What a cupin domain asks of a small helical binder

The target is a cupin domain-containing protein from the Terrabacteria group.

Target sequence: MSTYPSFQRINLKDLYQRITDDYQNFIVNEVDESCMHLAVMTGTYPWHRHPDADELFLVLEGELIIEFKEHEAVTLHPYEIFTIPAGIIHRTRTTQRSVNLCFEHTQATTEFV

Starting binder, 83 residues: QEAIAELANEDQAAFKAIIRKAAEEAASAGDASDSEIQQVIKHLLYKEFHKAFGGNYSPDEQRAIIKNMFEEALELARELKRQ

Structure prediction before any mutation:
């Protein structure tokens, strides 16, 4: 289920600009079997993988550092995207407020390492 | 917060299930620091809340309810990791 139904204009900036919490993450919409999360975050989400789903990040404000075990880290700036293939162990980290979108299958599972 | 809790009274069993699920999954993140565990709990509470209720609550209501759930889930996760 989605917080916002289809056939509705959603202004993401209106949603996130009043959020002052260190973390909020909620599903803003769904397309077929995938969903879009809007996240406002500072800090680190621990090492994990999604064995069954790809995961795409898009940054709207700040930066998002994606770290990997076997690959060089990627830093996303506003309007940059990166897709993490299923099975790749990663963690996400920010040093300042980051506003980002995450697109993934609604039934994606998580395995912590 | 108190008004949100009263509004959601019939959903209390679902709230408790969400708290337990978030705490159990966060506790399984073995080597994660306390601050990382807190991030996992926040993420899982939002995710599980959405699965259970979808758009039944406004974003502000959801945030307030999850803020109340966070302290209980964190306390439970810490207890589970101690085992």
């Amino acid at each position: 289920m989605s917080t916002y139904p289809s056939f509705q204009r959603i202004n993401l900036k209106d949603l996130y600009q009043r959020i002052t919490d260190d973390y909020q993450n909620f599903i803003v919409n769904e397309v077929d079997e995938s969903c879009m999360h809007l996240a406002v975050m500072t800090g680190t989400y621990p090492w994990h993988r999604h064995p069954d789903a790809d995961e795409l990040f898009l940054v709207l404000e700040g930066e998002l550092i994606i770290e990997f075990k076997e690959h060089e880290a990627v830093t996303l700036h506003p309007y940059e995207i990166f897709t993490i293939p299923a099975g790749i162990i990663h963690r996400t980290r920010t040093t300042q407020r980051s506003v980002n979108l995450c697109f993934e299958h609604t039934q994606a599972t998580t395995e912590f390492v | 917060q108190e008004a949100i809790a009263e509004l959601a009274n019939e959903d209390q069993a679902a709230f408790k299930a969400i708290i337990r699920k978030a705490a159990e999954e966060a506790a399984s993140a073995g080597d994660a620091s306390d601050s990382e565990i807190q991030q996992v709990i926040k993420h899982l509470l939002y995710k599980e809340f959405h699965k259970a209720f979808g758009g039944n609550y406004s974003p502000d209501e959801q945030r307030a309810i999850i803020k109340n759930m966070f302290e209980e889930a964190l306390e439970l996760a810490r207890e589970l990791k101690r085992q």

Every structure and every verdict on binding below comes from computation; none of it has been measured in a lab.

Q: Round 1 starts from the starting binder as the template and makes two edits, A29F and R63K. In the binder, Ala29 sits in a loop against the target's Phe112, while Arg63, on helix 3, forms a salt bridge with the target's Asp21 and touches its Gln24. What do a much larger loop residue and a swapped positive charge do?

A: Computed binding goes down, and by a lot. The model no longer settles on a pose it can trust, so there are no new contacts to read. Lysine keeps the charge of arginine, which makes the bulky phenylalanine the likelier problem, but this round cannot separate the two. The template stays as it was.

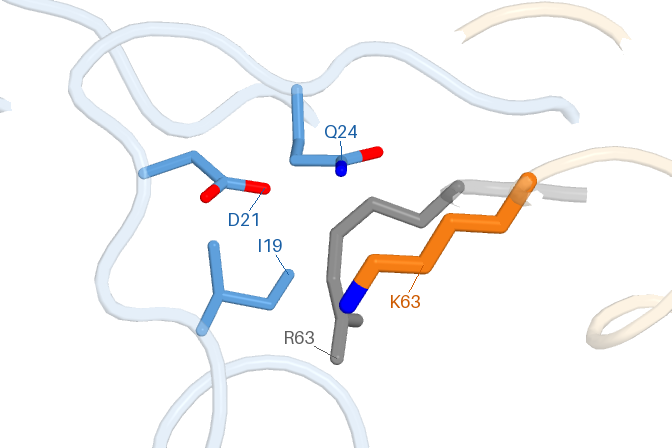
R63K, with the old side chain in gray, the new one in orange and the target's Ile19, Asp21 and Gln24 in blue. In every panel, a dashed line is a polar contact in that particular model; the discussion ignores those that don't recur across predictions.

Q: Round 2 brings A29F back, this time with P59V. Binder Pro59, on helix 3, rests against the target's Tyr4. Does the pair suit the template?

A: Computed binding goes down again, plainly. The pose is again unreliable, so the contacts cannot explain the drop. A29F is common to both rounds, which adds to the suspicion that a large ring crowds this loop, though P59V could share the blame. Neither edit is kept.

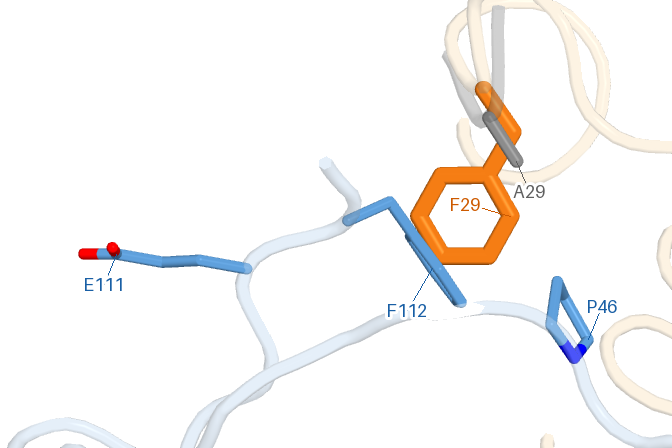
A29F, laid onto the earlier design's pose, near the target's Pro46, Glu111 and Phe112.

Q: Round 3 makes one edit, S35Q. Ser35 is on helix 2 of the binder and has no steady contact with the target. Can a longer polar side chain find something to hold?

A: Computed binding goes up. Gln35 now hydrogen-bonds to the backbone of the target's Thr44, and binder Gln39 gains a hydrogen bond to the backbone of Tyr45. The likely reason is reach: glutamine is polar like serine but longer. S35Q joins the template.

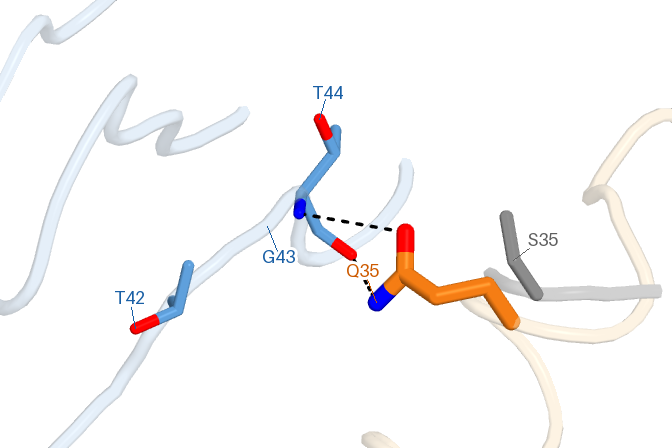
S35Q beside the target's Thr42, Gly43 and Thr44.

Q: Round 4 tests the loop on its own with A29H. Ala29 still lies against the target's Phe112. Is an aromatic but more polar ring acceptable here?

A: No: computed binding goes down sharply, and the predicted pose falls apart. With only one edit in play, the loss belongs to position 29. Histidine is far larger than alanine, so lack of room is a reasonable inference, although no dependable contacts exist to confirm it. The template keeps Ala29.

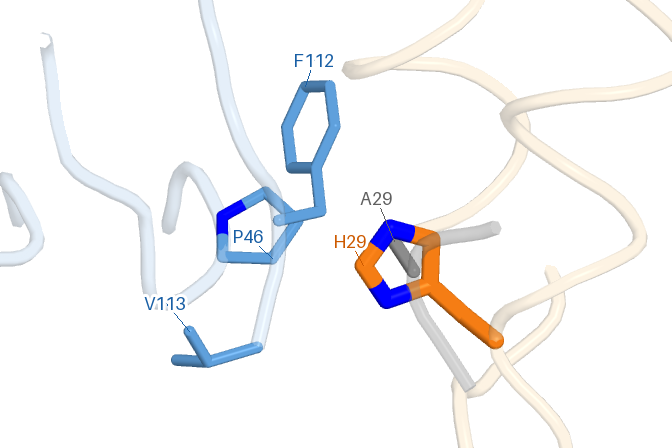
A29H near the target's Pro46, Phe112 and Val113.

Q: Round 5 makes the edit N56K. Asn56 sits in a binder loop and has no steady contact with the target. Does a positive charge there matter?

A: Computed binding hardly moves. Lys56 finds no steady partner either, and the one gain is elsewhere, a hydrogen bond from binder Gln62 to the target's Thr3. A side chain that does not meet the target probably has little to offer. The edit is not carried forward.

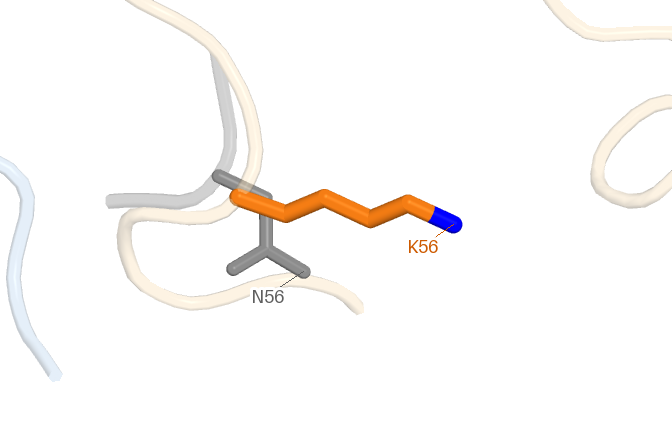
N56K, with no target residue close enough to be drawn.

Q: Round 6 makes the edit H43D, in the middle of helix 2. His43 touches the target's Tyr23, Asn25 and Tyr45, and hydrogen-bonds to Tyr45. Can a small, negatively charged residue do the same job?

A: Computed binding goes down. Asp43 hydrogen-bonds to Asn25 and Tyr45 but loses its contact with Tyr23. Nearby, Lys47 gains a salt bridge with the target's Glu104, while Gln39 loses its hydrogen bond to Tyr45 and Tyr46 its contact with Gln24. A negative charge set among largely uncharged neighbors is a plausible cost. His43 stays.

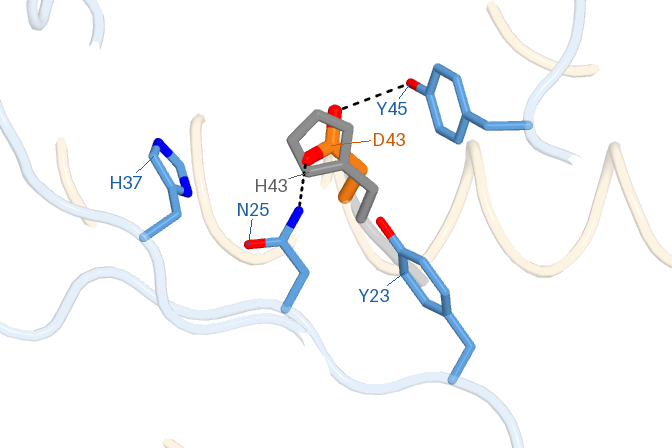
H43D among the target's Tyr23, Asn25, His37 and Tyr45.

Q: Round 7 makes two edits further along helix 2, Y46H and H50Y. Tyr46 touches the target's Gln24, Asn25 and Phe26; His50 touches Ile27 and hydrogen-bonds to Glu30. What happens when the tyrosine and histidine trade places?

A: Computed binding goes up, and both edits enter the template. His46 hydrogen-bonds to Gln24 and still touches Asn25 and Phe26. Tyr50 keeps the bond to Glu30 and adds contact with Thr3. Lys47 gains a salt bridge with Glu104, while Gln39 loses its contacts with Tyr45. Tyrosine's larger ring, still able to hydrogen-bond, may suit position 50, but the two edits cannot be credited separately.

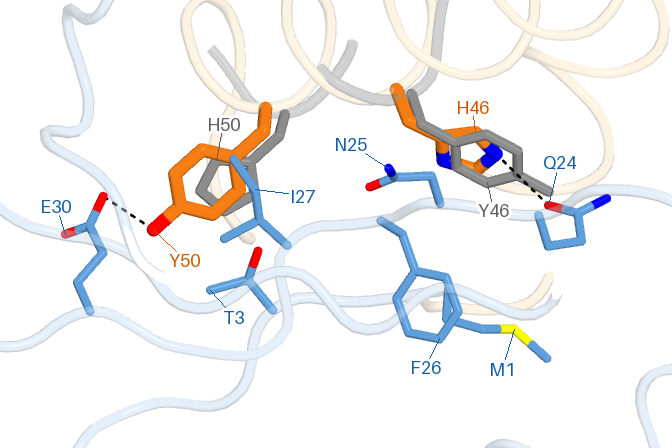
Y46H and H50Y near the target's Met1, Thr3, Gln24, Asn25, Phe26, Ile27 and Glu30.

Q: Round 8 makes four edits: E25L, A29L, H43E and Y50D. Glu25, on helix 1, only grazes the target's Thr110 and Phe112, and Ala29 rests on Phe112. His43 holds Tyr23, Asn25 and Tyr45, and Tyr50 holds Thr3, Ile27 and Glu30. Does more grease at one end and more acid at the other help?

A: Computed binding goes down heavily, and the binder shifts on the target. Leu25 and Leu29 both touch Phe112, Glu43 keeps only Tyr45, and Asp50 keeps Ile27 but loses Glu30. Putting an acid at position 50, where the target offers its own acidic Glu30, is a likely handicap, though four edits at once hide the main culprit. The template is unchanged.

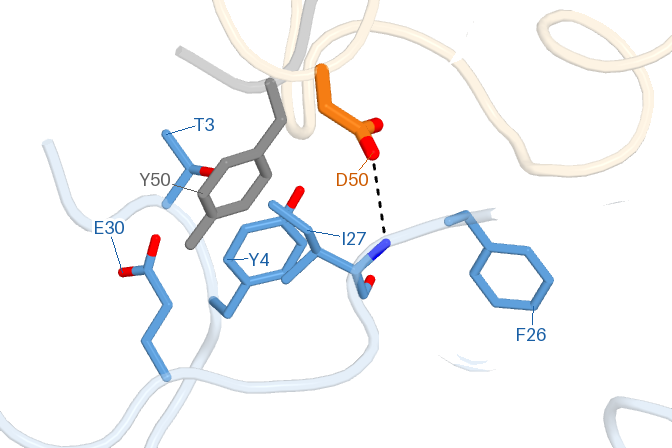
Y50D near the target's Thr3, Tyr4, Phe26, Ile27 and Glu30.

Q: Round 9 makes the edit K51R, near the end of helix 2. Lys51 has only slight contact with the target's Thr106 and Gln107. Does arginine, with the same charge and more ways to hydrogen-bond, improve on it?

A: Computed binding stays about level. Arg51 does hydrogen-bond to the backbone of Thr106 and Ala108 and rests on Gln107, yet the prediction gives this no real reward. Elsewhere, binder Arg63 ends up near the target's Arg18, a pairing of like charges that may offset some of the gain. Lys51 remains.

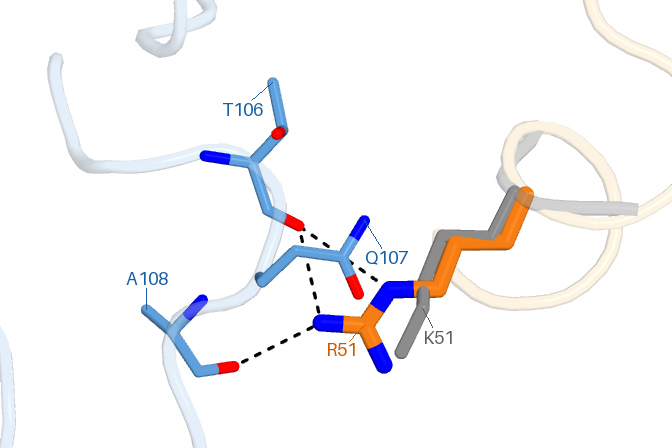
K51R beside the target's Thr106, Gln107 and Ala108.

Q: Round 10 makes two edits, S28T and Q39F. Ser28, at helix 1, just grazes the target's Phe112 and Val113. Gln39, on helix 2, touches Tyr23 and hydrogen-bonds to the backbone of Thr42. Is a greasy ring worth giving up that bond?

A: Computed binding goes up, and both edits are carried forward. Phe39 now touches Asp22, Tyr23, Met41, Thr42, Gly43 and Thr44, while Thr28 still makes only faint contact with Phe112. Lys47 loses its salt bridge with Glu104. The broad new contact of a large nonpolar ring is the likelier source of the gain, but S28T was not tested apart from it.

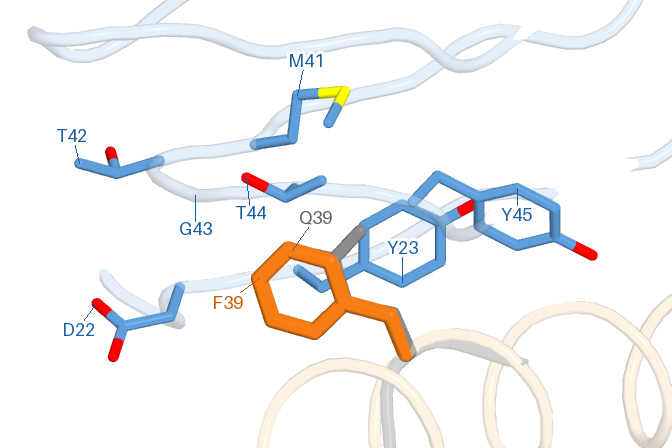
Q39F among the target's Asp22, Tyr23, Met41, Thr42, Gly43, Thr44 and Tyr45.

Q: Round 11 makes the edits A29E and Y50F. Ala29 rests on the target's Phe112; Tyr50 touches Ile27 and Glu30 and hydrogen-bonds to Glu30. What do a charge in the loop and a missing hydroxyl do?

A: Computed binding goes down. Glu29 reaches Pro46 as well as Phe112, and Phe50 touches Tyr4, Ile27, Glu30 and Thr106, but the hydrogen bond to Glu30 is gone. Phenylalanine cannot replace that bond, and a charge against nonpolar neighbors may also cost something; the round does not say which matters more. The template holds.

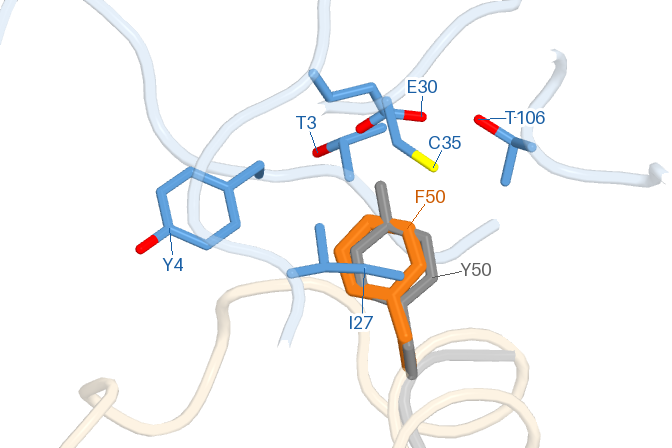
Y50F near the target's Thr3, Tyr4, Ile27, Glu30, Cys35 and Thr106.

Q: Round 12 makes four edits: A5D, E25Q, K42I and P59I. Ala5, on helix 1, has no steady contact with the target, and Glu25 only grazes Phe112. Lys42, on helix 2, lies against Tyr23, and Pro59, on helix 3, against Tyr4. What does this mix of polar and greasy changes do?

A: Computed binding goes up, and all four edits join the template. Gln25 hydrogen-bonds to the backbone of Thr110 and rests on Phe112. Ile42 stays on Tyr23, and Ile59 reaches Leu15, Phe26 and Val28. Asp5 still touches nothing steadily. Lys47 regains its salt bridge with Glu104, while His46 loses its bond to Gln24. Ile59 meeting a nonpolar patch is an attractive explanation, but no single edit can claim the gain.

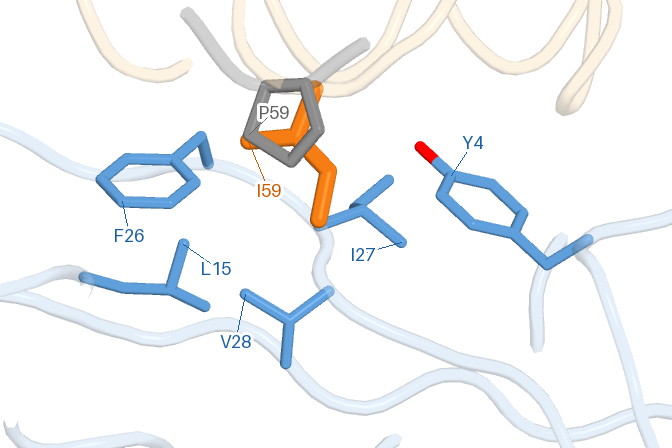
P59I near the target's Tyr4, Leu15, Phe26, Ile27 and Val28.

Q: Round 13 makes four edits on helix 2: F39L, V40L, K47F and Y50R. Phe39 spans the target's Asp22 to Tyr23 and Met41 to Thr44, and Val40 touches Tyr45, Pro46 and Phe112. Lys47 pairs with Glu104, and Tyr50 hydrogen-bonds to Glu30. How much change can this helix absorb?

A: Not this much: computed binding goes down steeply and no dependable pose emerges. Without contacts to compare, the cause stays open. The set does remove the aromatic ring at 39 and the positive charge that faces Glu104, either of which could hurt. The template is kept.

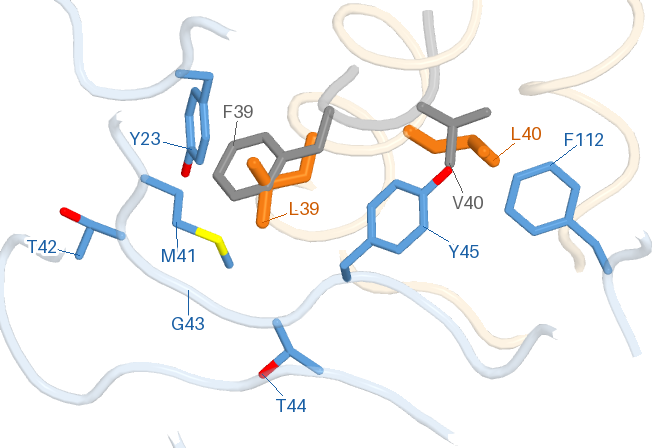
F39L and V40L near the target's Tyr23, Met41, Thr42, Gly43, Thr44, Tyr45 and Phe112.

Q: Round 14 pairs K51R with R63L. Lys51 makes faint contact with the target's Thr106, Gln107 and Ala108. Arg63 now lies against Ile19 and Phe26. Would leucine suit those nonpolar neighbors better?

A: Computed binding is essentially unchanged. Arg51 hydrogen-bonds to the backbone of Ala108, and Leu63 keeps Phe26 but not Ile19. Binder Asp60 gains a salt bridge with the target's Arg18, and His46 again bonds to Gln24. Leucine is nonpolar but shorter than arginine, so the exchange may simply balance out. Neither edit is adopted.

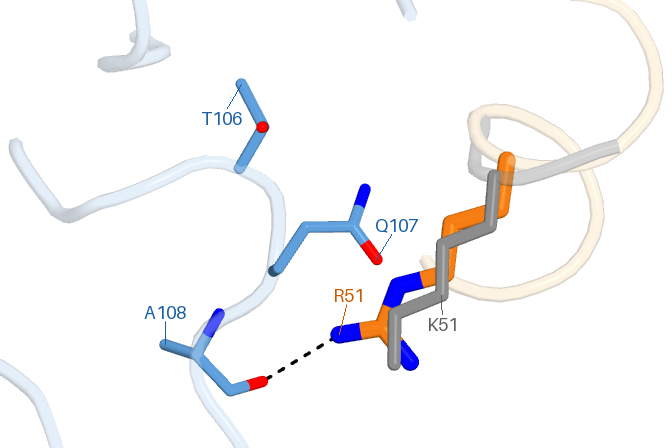
K51R beside the target's Thr106, Gln107 and Ala108.

Q: Round 15 makes four edits on helix 2: Q35N, F39V, V40F and H43T. Gln35 hydrogen-bonds to the backbone of the target's Thr44, and Phe39 covers Asp22, Tyr23 and Met41 to Thr44. Val40 touches Tyr45, Pro46 and Phe112, and His43 holds Tyr23, Asn25 and Tyr45. Can the large ring move one position along?

A: Computed binding goes down by a wide margin. Asn35 loses its steady contact, and Val39 reaches only Tyr23 and Tyr45. Phe40 touches the same three residues as Val40 did, and Thr43 keeps Tyr23 and Tyr45. Gln25 also lets go of Thr110 and Phe112. The smaller side chain at 39 probably gives up nonpolar contact that Phe40 does not restore, but the edits cannot be untangled. The template stands.

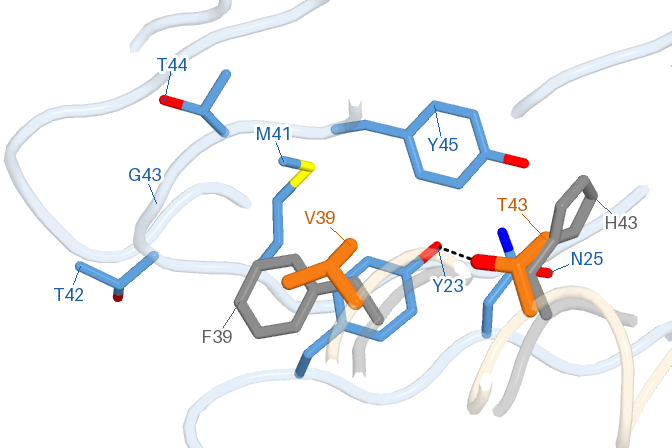
F39V and H43T near the target's Tyr23, Asn25, Met41, Thr42, Gly43, Thr44 and Tyr45.

Q: Round 16 combines K51R and N56K. Lys51 has its faint contacts around the target's Thr106 to Ala108, and Asn56 has none that are steady. Do the two add up to something together?

A: Computed binding stays where it was. Arg51 hydrogen-bonds to the backbone of Thr106 and Ala108 and rests on Gln107; Lys56 still meets nothing steadily. Arginine and lysine carry the same charge, which may be why the swap counts for so little. The template does not change.

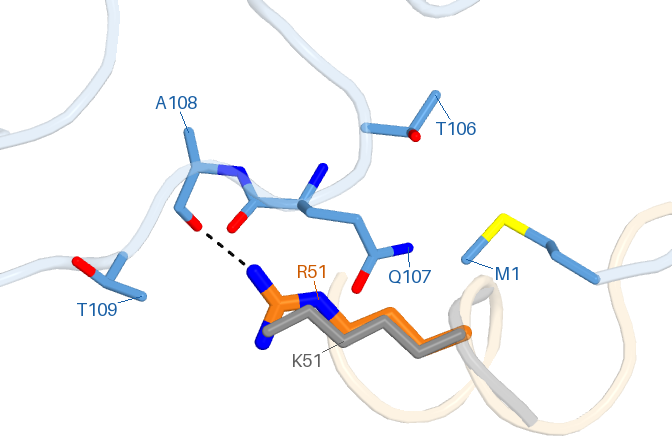
K51R near the target's Met1, Thr106, Gln107, Ala108 and Thr109.

Q: Round 17 makes four edits: Q35K, Q62R, R63L and N68E. Gln35 bonds to the backbone of the target's Thr44, Gln62 hydrogen-bonds to Tyr4, and Arg63 touches Ile19 and Phe26. Asn68, on helix 3, has no steady contact. Does swapping polar partners change the balance?

A: Computed binding comes out about even. Lys35 trades its bond for a salt bridge with Asp22, Arg62 bonds to the backbone of Ile27, Leu63 keeps Phe26, and Glu68 touches nothing steadily. Tyr50 loses Tyr4 while Ile59 gains it. One set of polar contacts seems to replace another at no net profit. The edits are set aside.

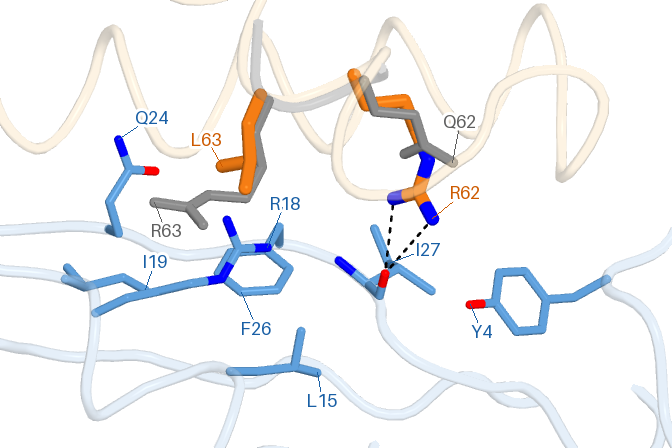
Q62R and R63L near the target's Tyr4, Leu15, Arg18, Ile19, Gln24, Phe26 and Ile27.

Q: Round 18 makes the edits H43N and N56K. His43 touches the target's Tyr23, Asn25 and Tyr45 and hydrogen-bonds to Tyr45; Asn56 is free of steady contact. Can a small, uncharged polar residue stand in for the histidine?

A: It appears so, since computed binding shows no real change. Asn43 keeps Tyr23 and the hydrogen bond to Tyr45, losing only Asn25, and Lys56 remains idle. Lys47 loses its bond to the backbone of Ala108. Asparagine is polar without aspartate's negative charge, which fits the different result for H43D. The template still carries His43.

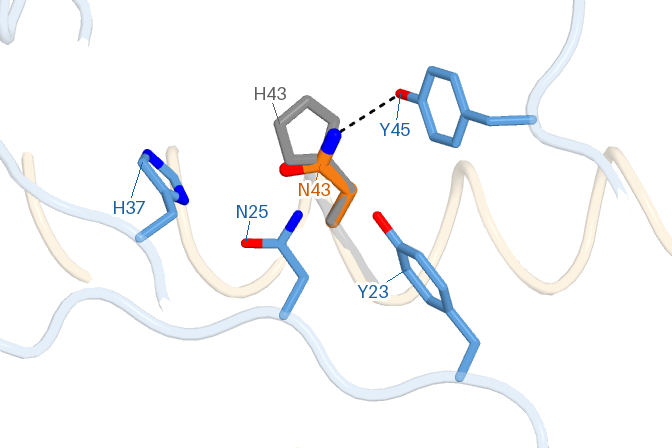
H43N among the target's Tyr23, Asn25, His37 and Tyr45.

Q: Round 19 makes the edit E2K, near the start of helix 1. Glu2 has no steady contact with the target. Does reversing its charge register at all?

A: Computed binding stays flat. Lys2 has no steady contact either, so there is little at the interface for the edit to alter. The template is left alone.

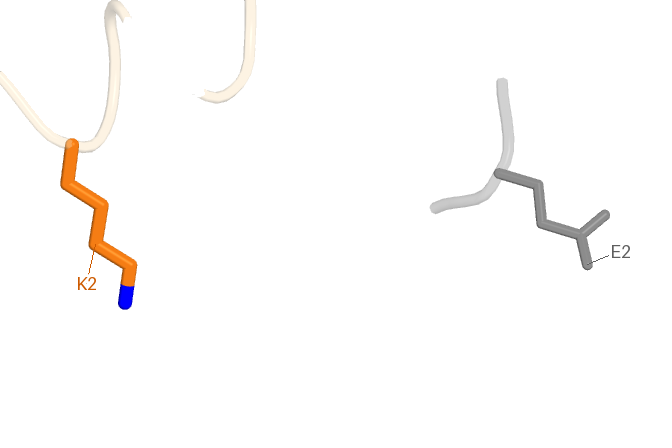
E2K, with the old binder laid onto the new pose and no target residue close enough to be drawn.

The best design overall is the template set in round 12, with computed binding far above that of the starting binder. It carries A5D, E25Q, S28T, S35Q, Q39F, K42I, Y46H, H50Y and P59I.

Final binder: QEAIDELANEDQAAFKAIIRKAAEQAATAGDASDQEIQFVIIHLLHKEFYKAFGGNYSIDEQRAIIKNMFEEALELARELKRQ

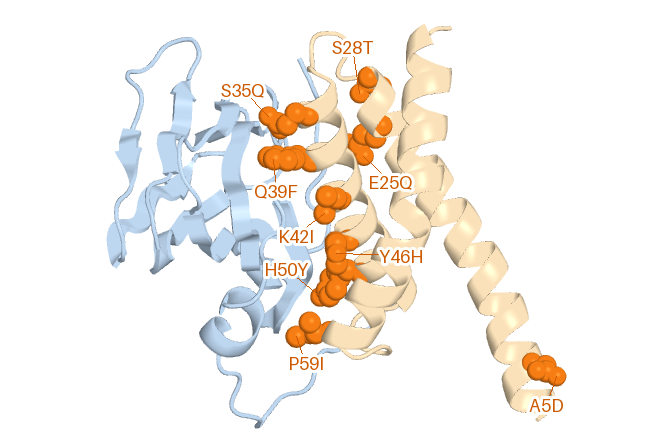
The whole final complex, with the target in pale blue, the binder in pale orange and the side chains that differ from the start as orange spheres.

What does this target want from a binder? The predictions favor a helix 2 that carries most of the interface. Position 39 favors a large aromatic side chain against the target's Tyr23 and Met41 to Thr44; leucine and valine appear there only in groups that lose badly. Val40 fits beside Tyr45, Pro46 and Phe112, though its replacements were never tested alone. Position 43 wants a polar, uncharged side chain near Tyr23 and Tyr45: histidine and asparagine come out level, while aspartate loses on its own. Position 50 favors tyrosine, which combines a ring with a hydrogen bond to Glu30, although each replacement for it came with other edits. Position 35 favors a polar side chain long enough to reach the target: glutamine helps by itself, and lysine is tolerated within a group. Lys47, facing Glu104, looks worth keeping, on thinner evidence.

Around this core, isoleucine at 59 suits the nonpolar patch of Leu15, Phe26 and Val28, and glutamine at 25 can reach Thr110, but both arrived in the same group of edits. The clearest thing to avoid is bulk at loop position 29: histidine alone is enough to ruin the prediction, and every other replacement appears in a losing round. Acids at 43 are also best avoided, and probably at 50. Changes at 2, 51 and 56 make little difference, even when arginine at 51 gains hydrogen bonds, so extra contacts at the rim are no promise of stronger predicted binding.